# Fitting a nanobody to gluconokinase

A surface that mixes leucines with charged side chains and exposed backbone poses a double problem: a binder must cover the oily parts while replacing the water it strips from the polar ones. Gluconokinase from Adhaeretor mobilis presented such a site to a nanobody. All structures and binding effects described here came from computation, not from experiment.

Target sequence: MHDSDSITHMLQSRTHSQWCLFFAGVQGAGKSTVALRTGVEIGCPYVDADDYHSEAAIQLMSAGKGVDELGEQYREQWLQRVIGACRTHHLIGLNVACACSLLTKSLRAEAVLSISDLGAEARVVFLDCSKDELCRRLTARDAKGQHFARLSMLDGQLEALELPIADEESNVVVINADDRDPARVACRAWLASSQLHPFRDLD

Starting nanobody: QVQLVESGGGLVQPGGSLRLSCAASRSLDDFLLVGWYRQAPGKERESVASHFFTGSIKYADSVKGRFTISRDNAKNTVYLQMNSLKPEDTAVYYCTTLAGGLGGRSWGQGTQVTVSS

Predicted starting complex, target first:
Amino acid sequence: MHDSDSITHMLQSRTHSQWCLFFAGVQGAGKSTVALRTGVEIGCPYVDADDYHSEAAIQLMSAGKGVDELGEQYREQWLQRVIGACRTHHLIGLNVACACSLLTKSLRAEAVLSISDLGAEARVVFLDCSKDELCRRLTARDAKGQHFARLSMLDGQLEALELPIADEESNVVVINADDRDPARVACRAWLASSQLHPFRDLD
Amino acid sequence: QVQLVESGGGLVQPGGSLRLSCAASRSLDDFLLVGWYRQAPGKERESVASHFFTGSIKYADSVKGRFTISRDNAKNTVYLQMNSLKPEDTAVYYCTTLAGGLGGRSWGQGTQVTVSS
């Protein structure tokens, strides 16, 4: 983030419709930190998709397992709960910054469509980290008692990951998220998402 | 960009064994994941075995106890030892790697494994 006044000025020129900006990526990519920082800088609510997992899913993930045994529909059902949280903000005229892994093309497409069905515009910024930076971040988590089970969950995410393809996903952009200053990553994310296409104005 | 070259496929009778090899053009330590996927005719590509940068190894349920993934870092080569092969193991087997930091996922050209009498 180079200049918060600059971001504020850009938003004022586009205040006629709501948007939802998703921050996607694997565990350790900085989704929650960057989304929260964006919300603070822009003045919009922050939603964390991890808050909307079922109790059963939380138990599986705490044991280092994925959520596949909850059924093929679980991820779509979870995503619809996240969209519902975004909806409550959009209904009162607020934009949203949302941390949500969105690891597959189909989940990203569903998120974009679901927000569009609410009458708002979705964009996805996929936060991509190098191996070295992920290792560094995971080592810091292990020092805080982040157990072996969390490393197994990351393994599942890496296996499932479908990196976005720019020519095939028009509302999705990928940025390098190795920078350890979340303000600079948030600024880069905002600029990249803004270059996809202008946010829609009302008449 | 990484090149991946698979070898070792072929025709084998049920109960037989094959060892697949995948030579990578760069160090295996560069990747978050190296692994094997397969695609049978008319089916989606599916994960078979994955070796993660954390040291963990995962297998598909259908191959556990029969297949073993391993690696030789000196040769930049990933292996898949396939024992007790069944007709349902017939597929094109693909080597894959995942590099972070915009390096993306890479795939080999595939090697055919056919298990038939």

Residues are numbered sequentially along each chain, not by an antibody scheme. At the start, the binder's Leu32 and Leu33 (CDR1), Phe52 and Phe53 (CDR2) and Leu98 (CDR3) gathered around the target's Leu158. Binder hydroxyls formed hydrogen bonds with the target's Asp155 and Glu159, while the CDR3 backbone reached target Asp128 and Cys129. A script chose the changes, applying each to the best design so far.

## Round 1: A99G

Ala99, in the binder's CDR3, had no lasting contact with the target. Computed binding went down when it became glycine, and the change was dropped. Gly99 found no steady partner either, so the loop may have gained flexibility with nothing to repay the cost of ordering it.

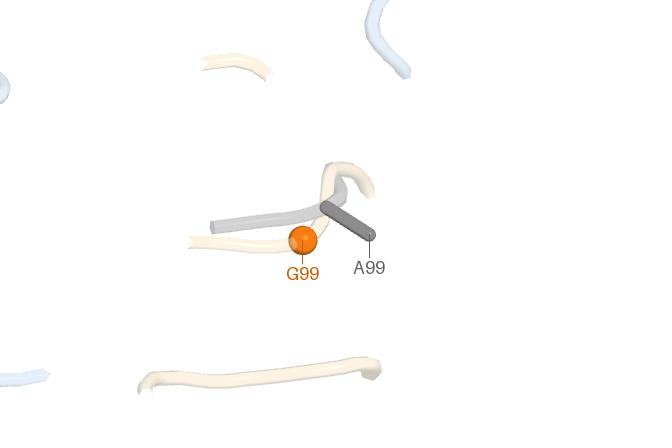
A99G, with the old side chain gray and the new residue orange; target residues, otherwise blue, are too distant to be drawn. These views use one predicted model apiece and draw its polar contacts as dashes; the text follows the consensus of the predictions, so the two can differ.

## Round 2: R105L

The binder's Arg105, in CDR3, donated a hydrogen bond to the backbone of target Leu158. Leucine here was predicted to weaken binding greatly, and the starting design stood. The variant could not be placed reliably on the target, leaving it unclear whether the missing bond or leucine's shape was responsible.

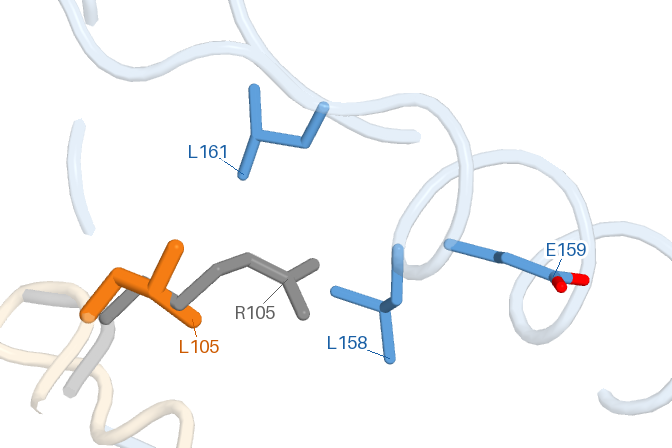
R105L beside target Leu158, Glu159 and Leu161.

## Round 3: F52L

In CDR2, the binder's Phe52 lay against target Asp155, Leu158 and Glu159. The leucine variant was a better predicted binder and became the best design so far.

Leu52 still covered Asp155 and Leu158, while binder Lys58 now met target Asp155 and binder Leu98 met target Leu161. A smaller hydrophobic group probably let its neighbours settle closer to this helix.

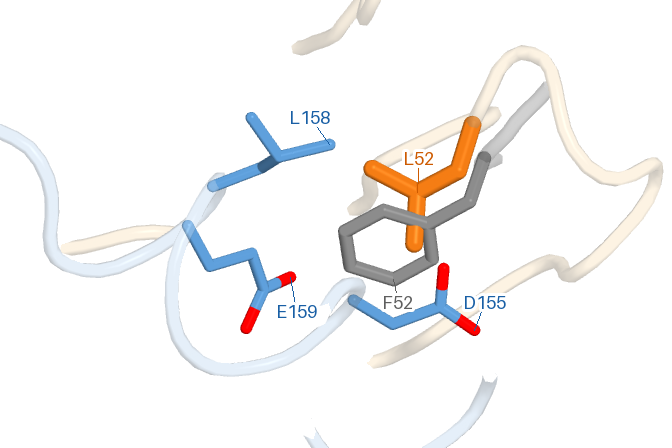
F52L with target Asp155, Leu158 and Glu159.

## Round 4: R105V

Binder Arg105, now hydrogen-bonded to the backbone of target Leu161, was changed to valine. Computed binding went up, and the change was carried forward with F52L.

The nanobody shifted on the target. Val105 rested on target Leu163, and framework Tyr37 bonded to that leucine's backbone while packing against both it and target Ile165. Binder Ser50, Thr54 and Lys58 lost contacts with target Glu159, Leu151 and Asp155, respectively. Covering the target's hydrophobic loop apparently outweighed these losses. Valine's compact shape may have suited it better than leucine's, although leucine had been tried only before F52L.

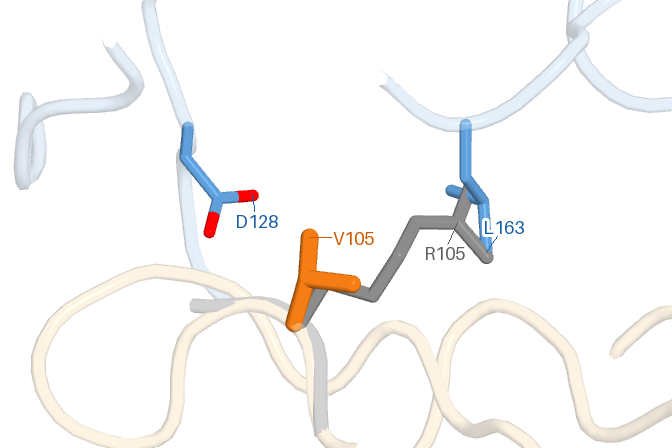
R105V, with the two designs superposed, near target Asp128 and Leu163.

## Round 5: S56L

Ser56 of the binder's CDR2 formed a hydrogen bond with target Asp155. Replacing it with leucine gave a poorer predicted binder, so serine stayed. Leu56 only grazed target Asp155 and Glu159. The likely cost was depriving a carboxylate of its hydroxyl partner, which a new bond from the backbone of binder Gly104 to target Asp128 did not offset.

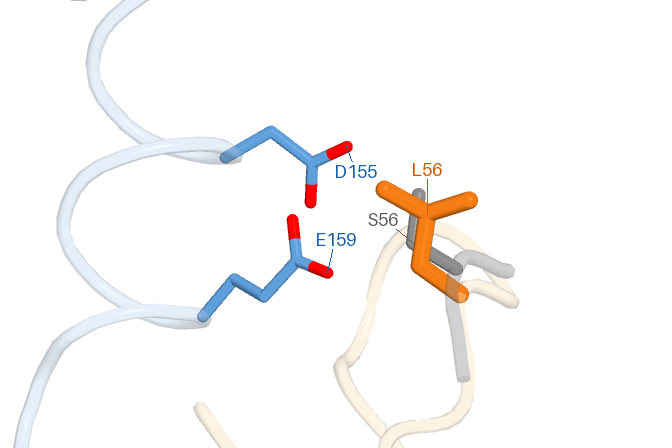
S56L next to target Asp155 and Glu159.

## Round 6: G100L

The binder's Gly100, in CDR3, lightly brushed target Asp128, Cys129 and Ser130. With leucine there, computed binding fell sharply, and the change was discarded. No dependable bound arrangement emerged. The loop may have lacked room for a side chain, or needed backbone angles that glycine adopts most easily.

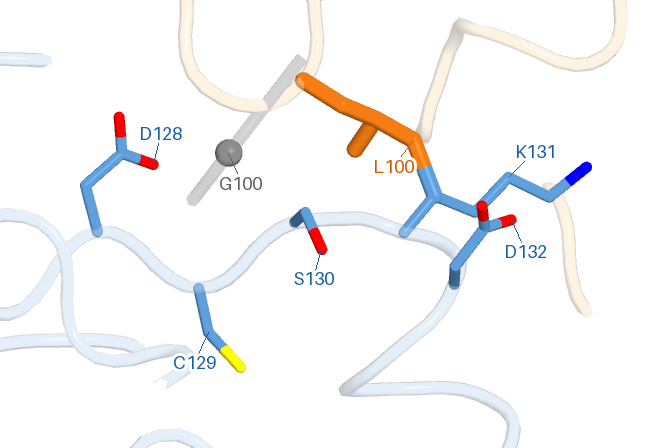
G100L alongside target Asp128, Cys129, Ser130, Lys131 and Asp132.

## Round 7: G101S

Next along the loop, binder Gly101 shared a backbone-to-backbone hydrogen bond with target Asp128. Serine was predicted to weaken binding and was not kept. Ser101 lost the bond and made only glancing contact with target Ser130 and Asp178, although framework Gln39 gained a hydrogen bond to target Glu168. Even a small side chain seemed to disturb the loop's approach.

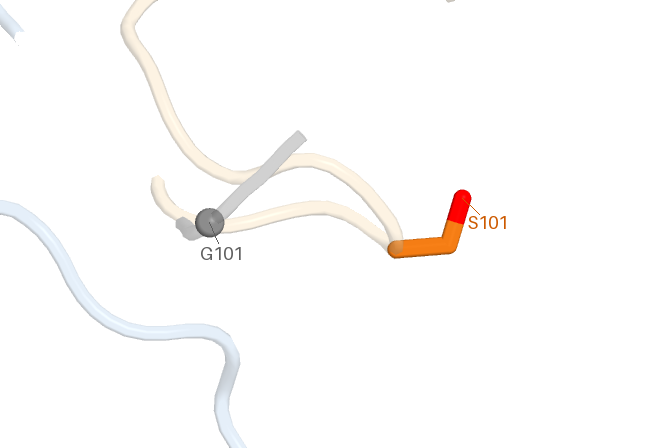
G101S, with the two designs superposed and no target residue near enough to be drawn.

## Round 8: L98V

Leu98 in the binder's CDR3 leaned on target Leu163. Shortening it to valine produced a far poorer predicted binder, and leucine was retained.

Val98 still reached Leu163, but the nanobody moved. Its CDR3 backbone gained bonds to target Asp128 and Cys129, while its Tyr37 lost hold of target Leu163 and Ile165. Leucine's length probably supported the orientation that engaged the framework.

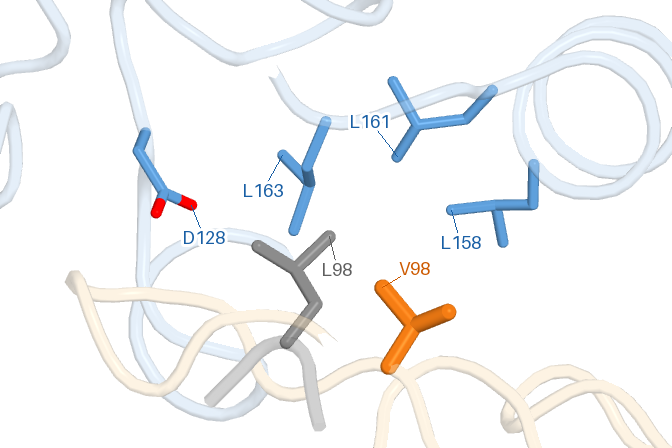
L98V among target Asp128, Leu158, Leu161 and Leu163.

## Round 9: A99G

The change from round 1 was repeated on the F52L/R105V design, in which binder Ala99 skimmed target Cys129, Ser130 and Lys131. Computed binding rose greatly, making this the best design so far.

Gly99 formed a backbone-to-backbone hydrogen bond with target Lys131. The backbones of binder Gly103 and Gly104 bonded to target Asp128, while Gly101 gave up its own bond there. Removing the methyl group plausibly let the loop lie closer. In round 1, before the nanobody had shifted, the same freedom had apparently brought no partner within reach.

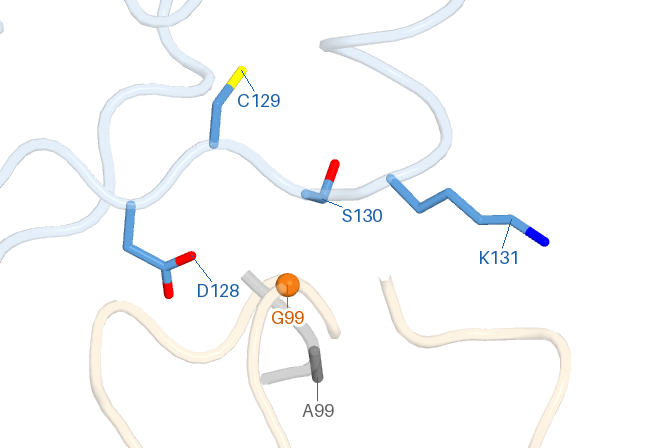
A99G with target Asp128, Cys129, Ser130 and Lys131.

## Round 10: L33P

The binder's Leu33, in CDR1, made only marginal contact with target Leu158 and Leu163. Proline was predicted to weaken binding severely and was rejected. The model gave no trustworthy placement for this variant. Proline restricts the backbone and removes an amide hydrogen, so it may have distorted CDR1.

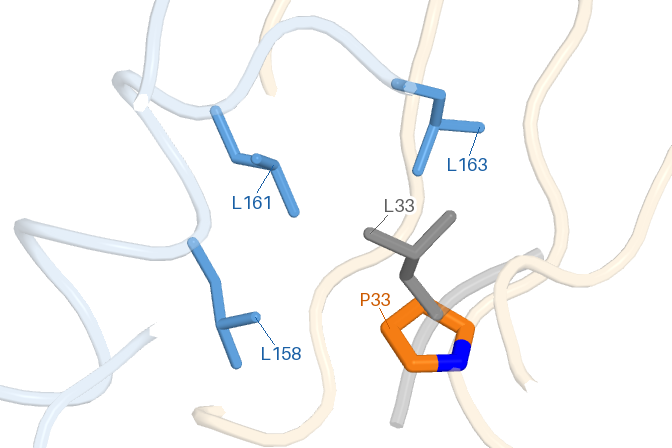
L33P, with the two designs superposed, near target Leu158, Leu161 and Leu163.

## Round 11: L102I

Binder Leu102, in CDR3, scarcely met target Asp128 and Asn176. Isoleucine left computed binding essentially unchanged, so leucine remained. Ile102 made the same faint contacts, suggesting that side-chain branching mattered little at this loosely held position.

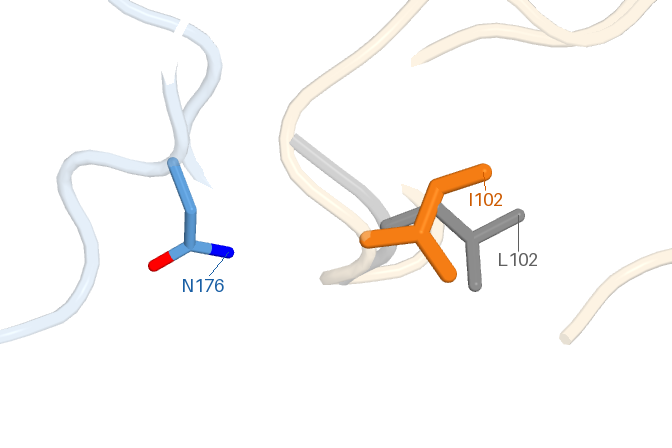
L102I beside target Asn176.

## Round 12: T96I

At the base of CDR3, the binder's Thr96 sat against target Leu163. Computed binding dropped with isoleucine, and threonine was kept. Ile96 packed against the same leucine, so the contacts did not explain the decline.

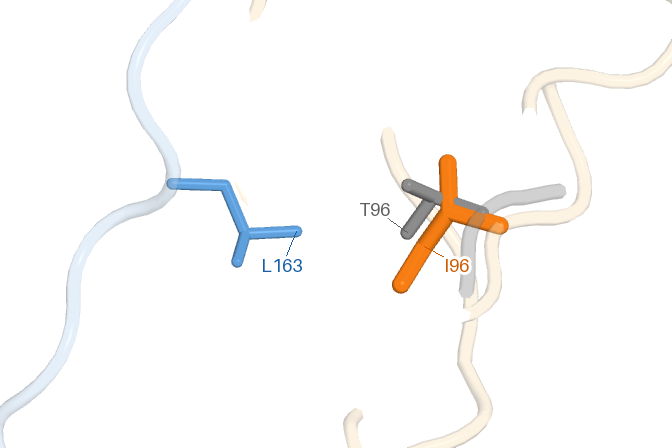
T96I next to target Leu163.

## Round 13: L33K

Lysine replaced binder Leu33 at the fringe of target Leu158 and Leu163. The result was a much poorer predicted binder, which was set aside.

Lys33 bonded to the backbones of target Leu158 and Leu161, and binder Leu52 gained contact with target Asp155. However, binder Tyr37 left target Ile165, and binder Gly103 lost its bond to target Asp128. Taking a charge out of water and placing it among leucines probably cost more than the new bonds returned.

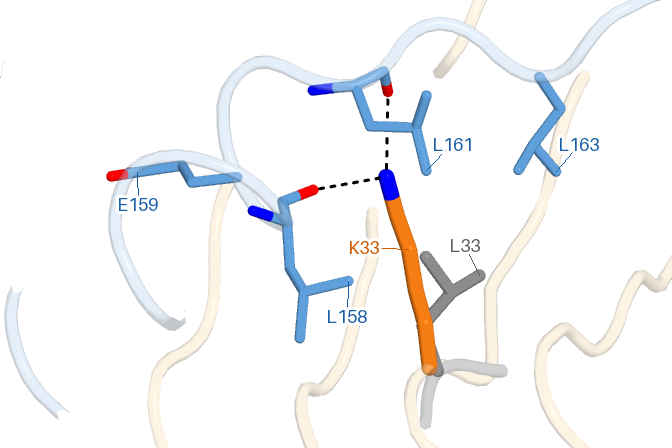
L33K among target Leu158, Glu159, Leu161 and Leu163.

## Round 14: L32D

Leu32 of the binder's CDR1 nestled against target Lys131, Leu134 and Leu158. Aspartate sent computed binding steeply down and was not adopted. No reliable complex was predicted. Despite the nearby lysine, this patch probably called for a nonpolar partner, able to cover the leucines and the lysine's hydrocarbon stem.

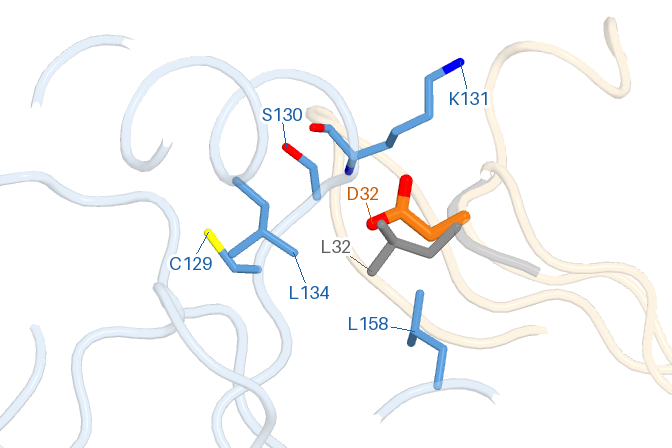
L32D, with the two designs superposed, near target Cys129, Ser130, Lys131, Leu134 and Leu158.

## Round 15: G99L

Binder Gly99, whose backbone paired with that of target Lys131, was changed to leucine. This was predicted to weaken binding greatly, so glycine stayed. Leu99 held no stable contact, binder Leu32 parted from target Leu158, and binder Gly103 released target Asp128. Together with the alanine comparison, this suggested that in the shifted orientation a side chain here obstructed backbone pairing.

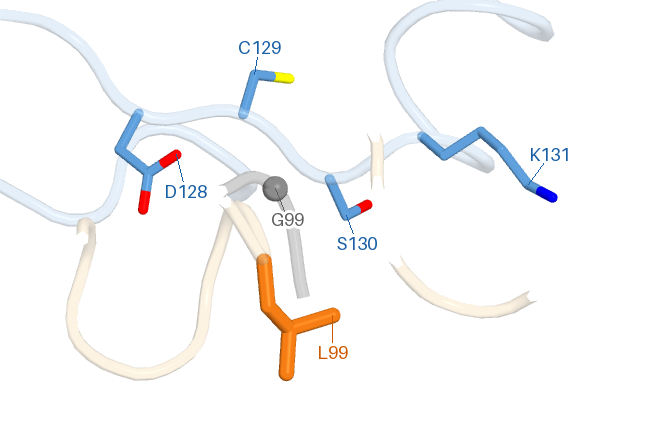
G99L with target Asp128, Cys129, Ser130 and Lys131.

## Round 16: L32I

Binder Leu32, in contact with target Lys131, Leu134 and Leu158, was exchanged for isoleucine. Predicted binding was about the same, and leucine was retained. Ile32 kept Lys131 and Leu134 but missed Leu158, while the backbone of binder Gly99 gained a bond to target Asp128. Set beside the aspartate result, this implied that hydrophobic character mattered more than exact shape.

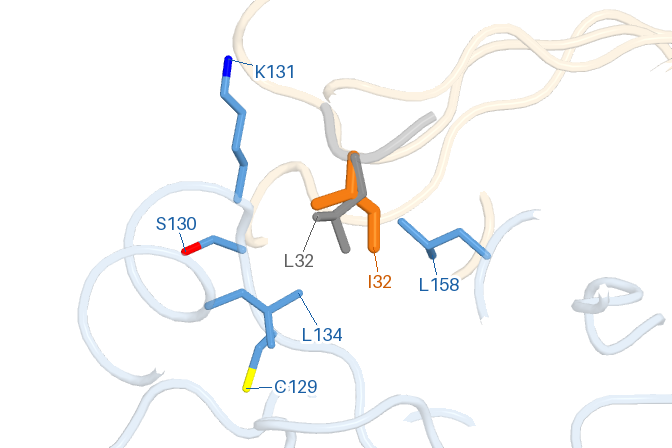
L32I beside target Cys129, Ser130, Lys131, Leu134 and Leu158.

## The resulting design

The best design overall was F52L/A99G/R105V, reached in round 9. It was a far better predicted binder than the start, and its interface was modelled with confidence.

Final sequence: QVQLVESGGGLVQPGGSLRLSCAASRSLDDFLLVGWYRQAPGKERESVASHLFTGSIKYADSVKGRFTISRDNAKNTVYLQMNSLKPEDTAVYYCTTLGGGLGGVSWGQGTQVTVSS

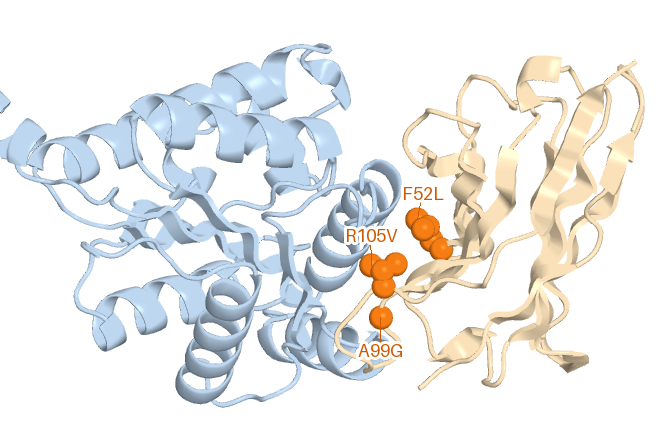
The whole final complex, with the target pale blue, the binder pale orange and the changed residues of F52L/A99G/R105V as orange spheres.

## What this target wants from a binder

The predictions favored nonpolar cover for two patches. Around the target's Leu158, this came from binder Phe53, leucine in preference to phenylalanine at 52, and leucine or isoleucine at 32. At the target's Leu163 and Ile165, it came from binder Thr96, Leu98 and Val105, supported by framework Tyr37, Arg45 and Trp107. Fit seemed to count as much as oiliness there, since valine at 98 and isoleucine at 96 both lowered computed binding.

For the polar groups, the favored design used small residues. Binder Thr54 and Ser56 offered hydroxyls to target Asp155, while Gly99, Gly101, Gly103 and Gly104 presented bare backbone to target Lys131, Asn176 and Asp128. Framework Glu44 added a salt bridge to the target's Lys105, though it also lay near the like-charged target Glu168 and was never varied.

The predictions disfavored aspartate at binder position 32, lysine or proline at 33, leucine in place of the hydroxyl at 56, and added side chains at 99 to 101. Glycine at 99 was favored only after F52L/R105V, so a change that lowers computed binding in one orientation can deserve another try once the binder has moved.